# Designing a minibinder against MecI

The target is the methicillin resistance regulatory protein MecI from Planctomycetota.

Target sequence: MTRKTNNRVELTKCEAEVMEVVWDRQCVTVNDVVDSIDRNLAYTTVLTTMRILEDKGIVARGEKIGRALTYTAKVSRDQVRAGMLRALTDQLFGGSARSLVLSLIQSEAVSIDDIEAVKHAAAQLDDGQRGL

Starting binder sequence: SSSSKLSKKKLKKLLKKFAKLGSEIDKKEDDDEEDEEGLEKDINVLAFFLGVDSDELRKWIKEEFPGFSPRAIRIAIALLAIYIYLFS

Folding the sequences together gives this model.
């Protein structure tokens, strides 16, 4: 079960854009990221964002290529997804995925297959079961 | 194996269902600045889960769901993120 420990991983828009390049390319320089993102981000904005991600423990420095520092991901996309999901549920449902499942069951707006899938996921998010 | 792909048509359908549920759960919808700020954050999270541009998603939500409170939409986003997480 992928659970963020004592720090929830929440990415800003810019941090998420940078991380998609890092995950996709596995090893990048700041210029690689600038060139990959469609909108016009300044080099210094990407550099600052990369430093923030490093301070958060989300990326690590690698070996230089020439004079440029490289960066690699320390956390997976799935780990970030799990952390973001937990943060959403904490804000809206008091951190209980059980409330989300009950809301779906009460709605009867989703299929039986969807309900079963949500039940399994809710149990794995840490409110009901261990060792699944 | 499970399907990790949502069509645009199914996405709209699920969000509408979840927004209706969110409206029933919503206790108060008067003047919640916290929910307005929270909605912006939640849209960014959903865009990340979907792999789409957050500005485009924000415009789409505003255009397609004008009759829902920010809190109802936030609940819908959370439910959809759960759904996507299950199938990815």
């Amino acid at each position: 079960m992928t659970r963020k420990t004592n720090n929830r991983v929440e990415l800003t828009k810019c941090e998420a854009e940078v991380m998609e390049v890092v995950w996709d390319r596995q090893c990048v320089t700041v210029n690689d990221v600038v060139d990959s993102i469609d909108r016009n981000l300044a080099y210094t904005t990407v550099l600052t964002t990369m430093r923030i991600l490093e301070d958060k423990g989300i990326v690590a420095r690698g070996e230089k290529i020439g004079r440029a520092l490289t960066y690699t991901a320390k956390v997976s996309r799935d780990q970030v997804r799990a952390g973001m999901l937990r943060a959403l549920t904490d804000q809206l449902f008091g951190g209980s995925a059980r409330s989300l499942v009950l809301s779906l069951i009460q709605s009867e707006a989703v299929s039986i297959d969807d309900i079963e899938a949500v039940k399994h996921a809710a149990a794995q998010l840490d409110d009901g079961q261990r060792g699944l | 194996s499970s399907s990790s792909k949502l069509s645009k048509k199914k996405l709209k359908k699920l969000l509408k269902k979840f927004a209706k549920l969110g409206s029933e759960i919503d206790k108060k919808e008067d003047d919640d600045e916290e929910d307005e700020e929270g909605l912006e954050k939640d849209i960014n999270v959903l865009a990340f889960f979907l792999g789409v541009d957050s500005d485009e998603l924000r415009k789409w939500i505003k255009e397609e769901f004008p009759g829902f409170s920010p809190r109802a939409i936030r609940i819908a986003i959370a439910l959809l993120a759960i759904y996507i997480y299950l199938f990815s």

All structures and binding outcomes here are computed by a model, and none is measured.

## Binder helices 2 and 4 and the flanking loops

In step 1, consider D42T + S54I + A78M, which is predicted to bind less well than the baseline, the best design so far. In the baseline, binder D42 on helix 2 rests against the target's L88, S54 on helix 3 grazes its K13, and A78 on helix 4 meets its F93. The variant has no reliable modelled placement, so its contacts are unknown. Methionine may crowd a spot that suits alanine, but the edits are not tested separately, and none is kept.

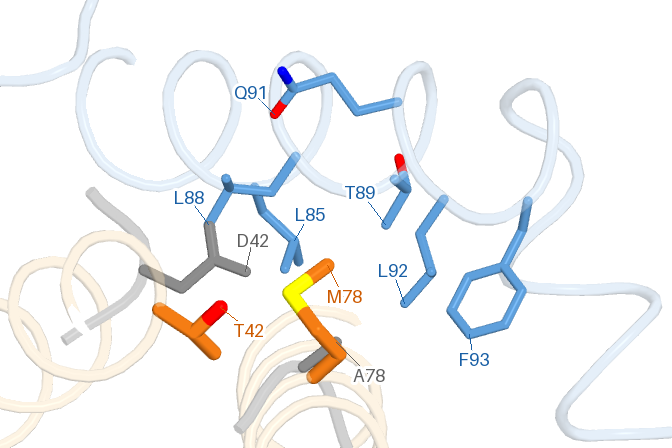
A78M and D42T near target L88, L92 and F93, with old side chains gray, new ones orange and target residues blue. Each close-up shows one of several predicted models, with close polar atoms joined by dashes; the discussion ignores those that don't recur across predictions.

Step 2 is S69D + R71K + S88N, and the predicted verdict is favorable. Binder loop positions 69 and 88 make no lasting target contact before or after, while position 71 on helix 4 gives up a faint touch on the target's L92. The contacts do not explain the gain. All three edits enter the baseline.

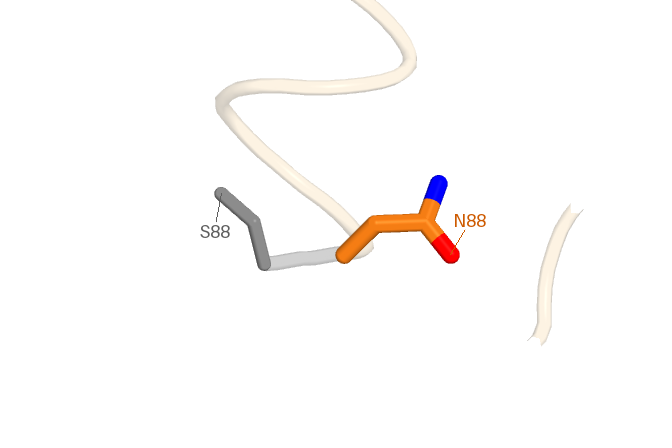
S88N, with the old binder overlaid on the new pose and no target residue near enough to draw.

In step 3, the F49K + I82V variant is expected to hold the target far more weakly than the baseline. Binder F49 on helix 2 lies against the target's R81 and M84, and I82 on helix 4 against its L85 and L100. The model cannot place the variant with confidence. Lysine is the likelier culprit, since it removes an aromatic surface and brings positive charge toward an arginine. The baseline stands.

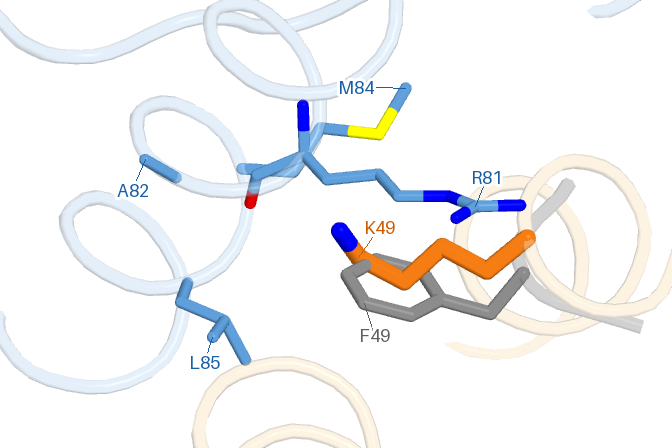
F49K overlaid on the earlier pose, beside target R81, M84 and L85.

The binder of step 4, with D42E + N44Y + F49V, falls far short of the baseline in prediction and is discarded. These helix 2 edits disturb D42 at the target's L88, N44 at the fringe of its K13, and F49 at its R81 and M84. No dependable complex emerges. Valine is hydrophobic but short, so this step and the previous one suggest, without proving, that position 49 needs a broad side chain.

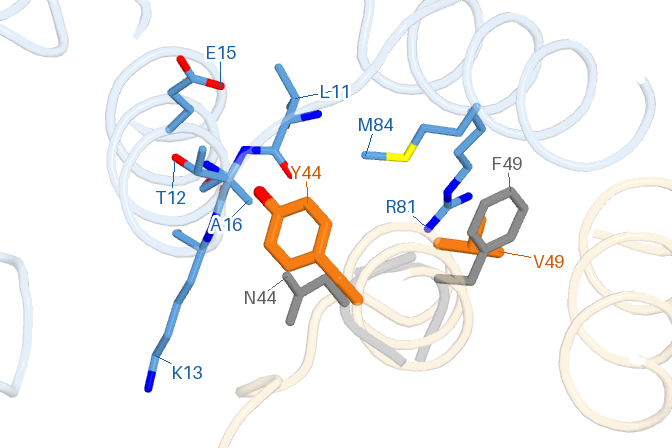
F49V and N44Y overlaid on the earlier pose, near target K13, A16, R81 and M84.

For step 5, consider F18H + R74F + Y83F + Y85L, which greatly worsens predicted binding. In the baseline, binder F18 on helix 1 contacts the target's L104 and A109. On helix 4, R74 hydrogen-bonds to target Q91 and leans on L92, Y83 brushes target A109, and Y85 covers target R81, A82 and L85. The variant's position is uncertain. Phenylalanine cannot supply arginine's hydrogen bond, and leucine offers less surface than tyrosine, so either could contribute. The edits are dropped.

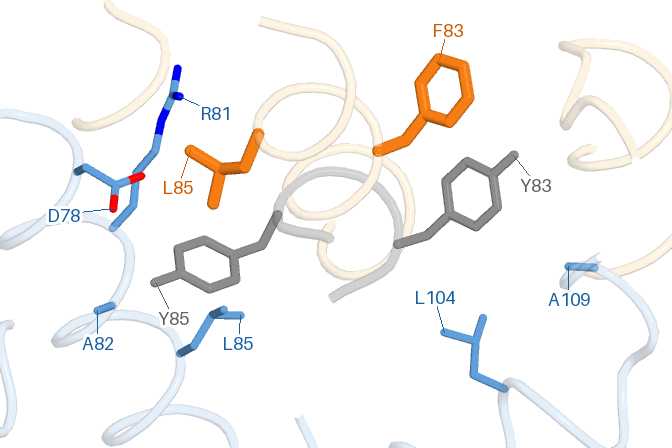
Y85L and Y83F overlaid on the earlier pose, near target R81, A82, L85 and A109.

## The hydrophobic contacts around binder helix 4

Step 6 tries I25Q + R74K + I82A, with a strongly unfavorable computed verdict. Binder I25 on helix 1 normally meets the target's F93, R74 engages its Q91 and L92, and I82 meets its L85 and L100. The model finds no convincing arrangement for the variant. Glutamine may be too polar beside F93, and lysine keeps arginine's charge without its reach or hydrogen-bonding geometry. The baseline is unchanged.

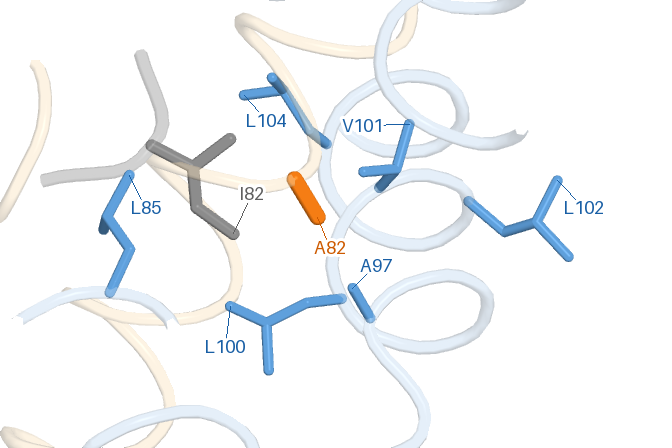
I82A overlaid on the earlier pose, facing target L85, L100 and L104.

In step 7, the modelled bond of the D53E + I82A + Y83F + Y85R variant is far weaker than the baseline's. Binder D53, in a loop, forms a salt bridge with the target's K13 while sitting near its like-charged E17. The other edits alter the helix 4 face that meets target R81, L85, L100 and A109. With no trustworthy structure, the cause stays open, although an arginine at 85 could repel the target's R81. Nothing is kept.

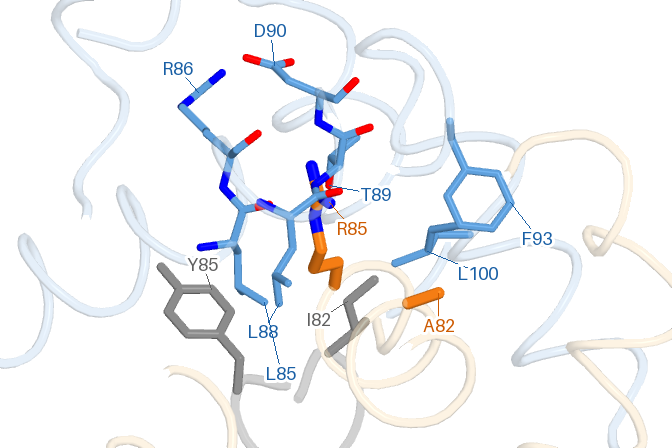
Y85R and I82A overlaid on the earlier pose, near target L85, T89, F93 and L100.

The binder of step 8, with S2N + I82A + L86I, is predicted to outbind the baseline by a wide margin. Binder position 2 has no stable target contact in either form. Alanine at 82 still meets the target's L85 and L100, and isoleucine at 86 adds target A117 to the V118 and A121 that leucine touches. Elsewhere, binder L21 reaches target Q106, Y85 reaches target A121, and F49 gains a backbone hydrogen bond with target R81.

A smaller residue at 82 and a reshaped one at 86 may let the helix settle more snugly. All three edits are carried forward. Because I82A also appears in steps 6 and 7, those losses probably depend on its companions.

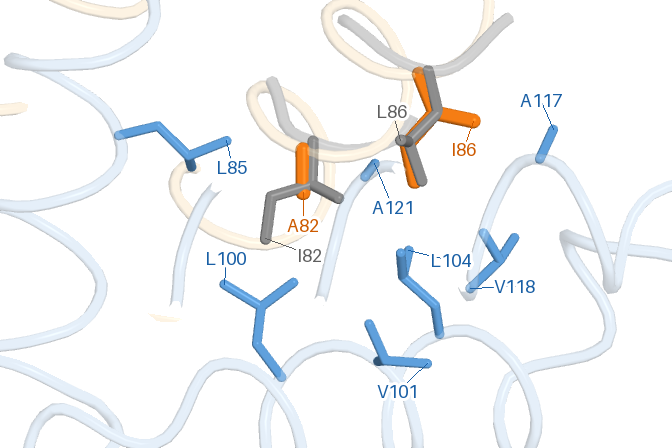
I82A and L86I against target L85, L100, A117, V118 and A121.

For step 9, consider E24F + S54A + A81Q, which sharply lowers predicted binding and is set aside. Binder E24 has no persistent target contact, S54 skims the target's K13, and A81 on helix 4 lies just within reach of its L85 and L88. The variant cannot be placed reliably. A long, polar glutamine plausibly fits poorly beside those leucines.

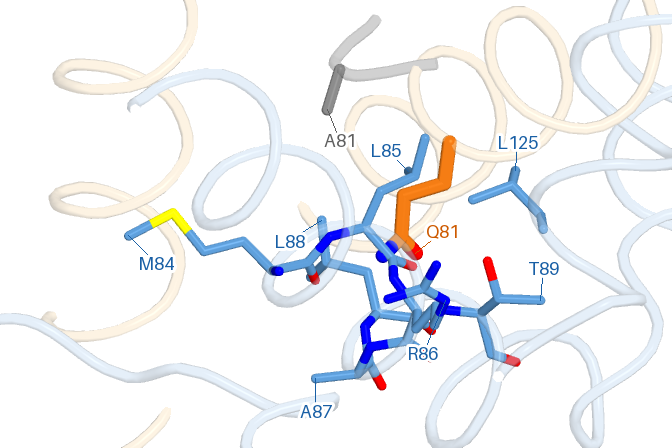
A81Q overlaid on the earlier pose, near target M84, L85 and L88.

Step 10 pairs V45H + F87N, and the predicted verdict is again very unfavorable. Binder V45 on helix 2 contacts the target's M84, and F87 on helix 4 contacts its V110 and D114. Both edits make a nonpolar contact residue polar, and the model no longer settles on a complex. Lost hydrophobic burial is a reasonable inference at either site. The baseline stays.

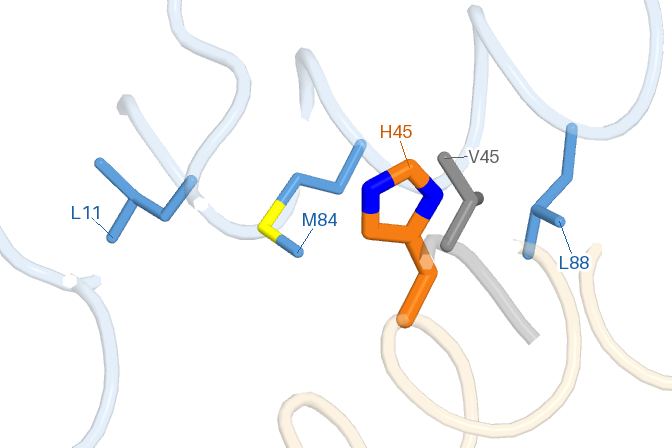
V45H beside target L11, M84 and L88.

## Binder helices 1 and 4 and the target surface around S107

In step 11, the L6M + L21Y + S23A + Y83K variant is expected to bind more tightly than the baseline. Binder positions 6 and 23 make no consistent target contact before or after. On helix 1, L21 lies against the target's S103, Q106 and S107; tyrosine keeps that contact and adds hydrogen bonds to S103 and Q106. At 83, lysine replaces tyrosine's surface contact with target A109 by a hydrogen bond to its backbone. Both edits seem to suit this polar edge, though neither is isolated. All four join the baseline.

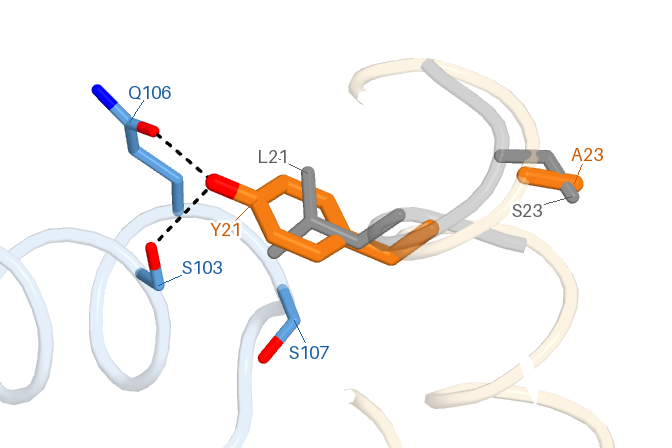
L21Y and S23A, with target S103, Q106 and S107.

The binder of step 12, with F18V + R74I + A81V, badly underperforms the baseline in the model and is rejected. Binder F18 spans the target's L104, S107 and A109, R74 engages its Q91 and L92, and A81 only grazes its L85 and L88. The variant yields no credible structure. As in steps 5 and 6, replacing R74 accompanies a large loss, which suggests that its hydrogen bond matters.

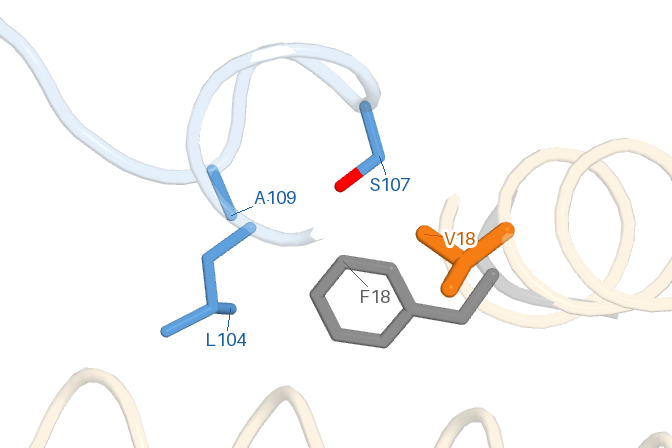
F18V overlaid on the earlier pose, near target L104, S107 and A109.

For step 13, consider Y21D + K83Y + I86L, which weakens predicted binding. Aspartate at binder position 21 touches only the target's S107, losing the hydrogen bonds to S103 and Q106. Tyrosine at 83 meets target V110 but gives up the bond to the A109 backbone, and leucine at 86 loses target A117. Binder Y85 also leaves target A121. New contacts from binder K17 to target S107 and binder I75 to target F93 apparently do not compensate, so the baseline is retained.

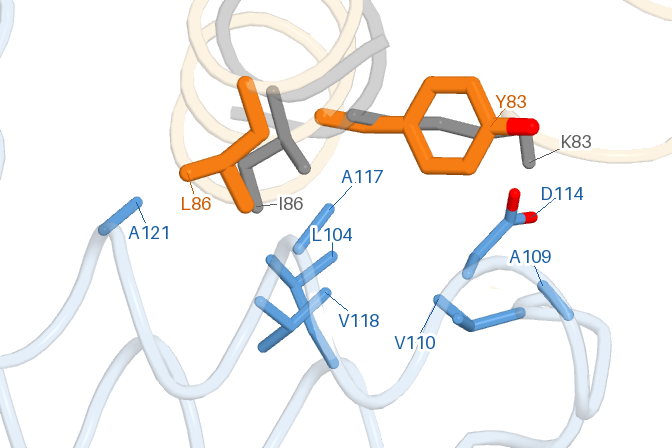
I86L and K83Y near target A109, V110, A117, V118 and A121.

Step 14 tests F18L + A81V, and the computed verdict is favorable. Leucine at binder position 18 keeps only target A109 from phenylalanine's contacts. Valine at 81 turns a marginal touch into proper packing against the target's L88, and binder A82 now reaches target L104. A slightly larger nonpolar group at 81 may fill spare room, while the smaller residue at 18 may let the surfaces close. Both edits are kept, and the result suggests that A81V alone does not account for step 12.

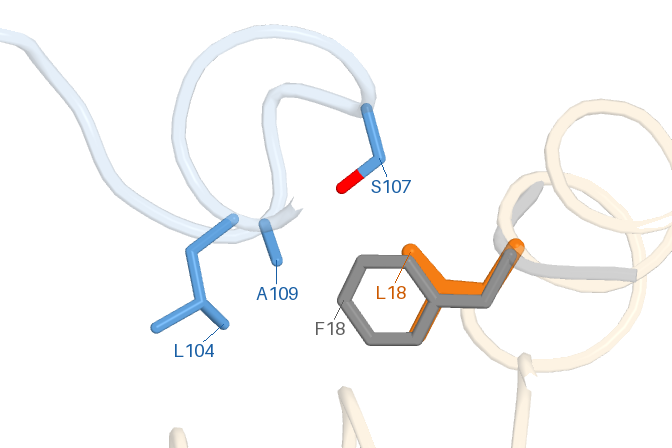
F18L beside target L104, S107 and A109.

In step 15, the K17E + K41H + K71E + Y85R variant has a far weaker predicted hold than the baseline. Binder K17 hydrogen-bonds to the backbone of target E108, K41 forms a salt bridge with target E10, K71 has no regular partner, and Y85 covers target R81, A82 and L85. The variant's binding mode is unresolved. Glutamate at 17 cannot donate that hydrogen bond, mostly neutral histidine pairs poorly with E10, and arginine at 85 again risks repulsion. The edits are discarded.

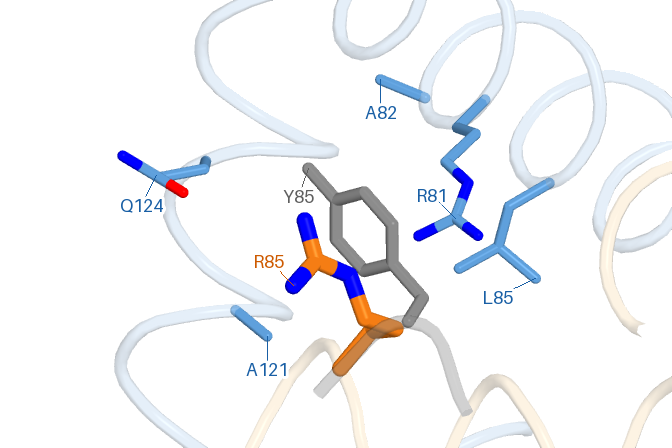
Y85R overlaid on the earlier pose, near target R81, A82, L85 and A121.

The binder of step 16, with Y21V + V81I, is predicted to trail the baseline by a long way and is not kept. Valine at 21 touches only the target's S107 and cannot make tyrosine's hydrogen bonds. Isoleucine at 81 adds target L85 to L88, while binder L79 gains target L100 and K83 gains target L104. However, binder K17, L18 and K41 lose their links to target E108, A109 and E10. The extra hydrophobic contact seems to come with a shift that costs polar anchors.

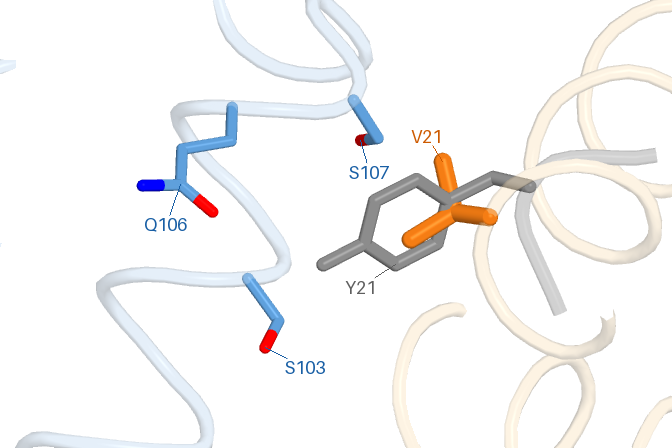
Y21V facing target S103, Q106 and S107.

## The interface as a whole

The best design is that of step 14, which accumulates the edits of steps 2, 8, 11 and 14. Its modelled interface is confident, and its predicted binding is far better than the starting binder's.

Final binder sequence: SNSSKMSKKKLKKLLKKLAKYGAEIDKKEDDDEEDEEGLEKDINVLAFFLGVDSDELRKWIKEEFPGFDPKAIRIAIALLVAKIYIFN

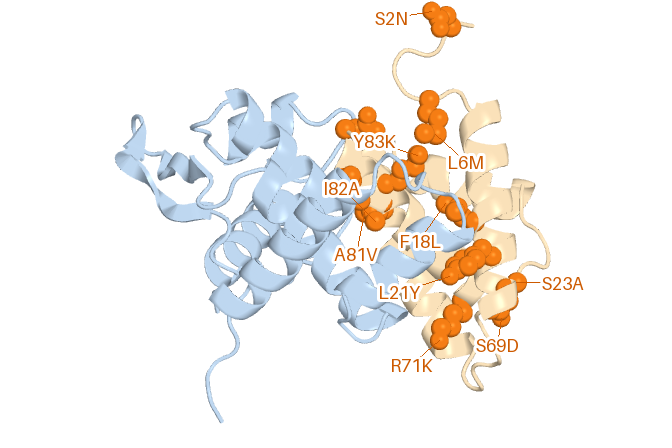
The final complex, with the target pale blue, the binder pale orange and side chains that differ from the start as orange spheres.

The predictions favor a closely fitted hydrophobic center. On binder helix 2, V45 meets the target's M84, F49 covers its R81 and M84, and F48, never edited, spreads across a patch that includes its W23 and V80. On helix 4, compact A78, V81 and A82 face the target's L85, L88, L100 and L104, with L79 against its F93 and L104. Larger binder residues lie further along: Y85 over target R81 and L85, I86 against target A117, V118 and A121, and F87 against target V110.

Around this center, the predictions favor well-placed polar partners. Binder Y21 bonds to target S103 and Q106, R74 to target Q91, and K17 and K83 to the target backbone at E108 and A109, where binder L18 also rests. Binder K41 pairs with target E10, and binder D53 and D55 with target K13.

The modelled results argue against polar side chains at binder positions 45, 81 and 87, positive charge at 49 or 85 near the target's R81, short side chains at 21, and replacing R74. Because every step combines edits, these preferences remain inferences from groups of changes.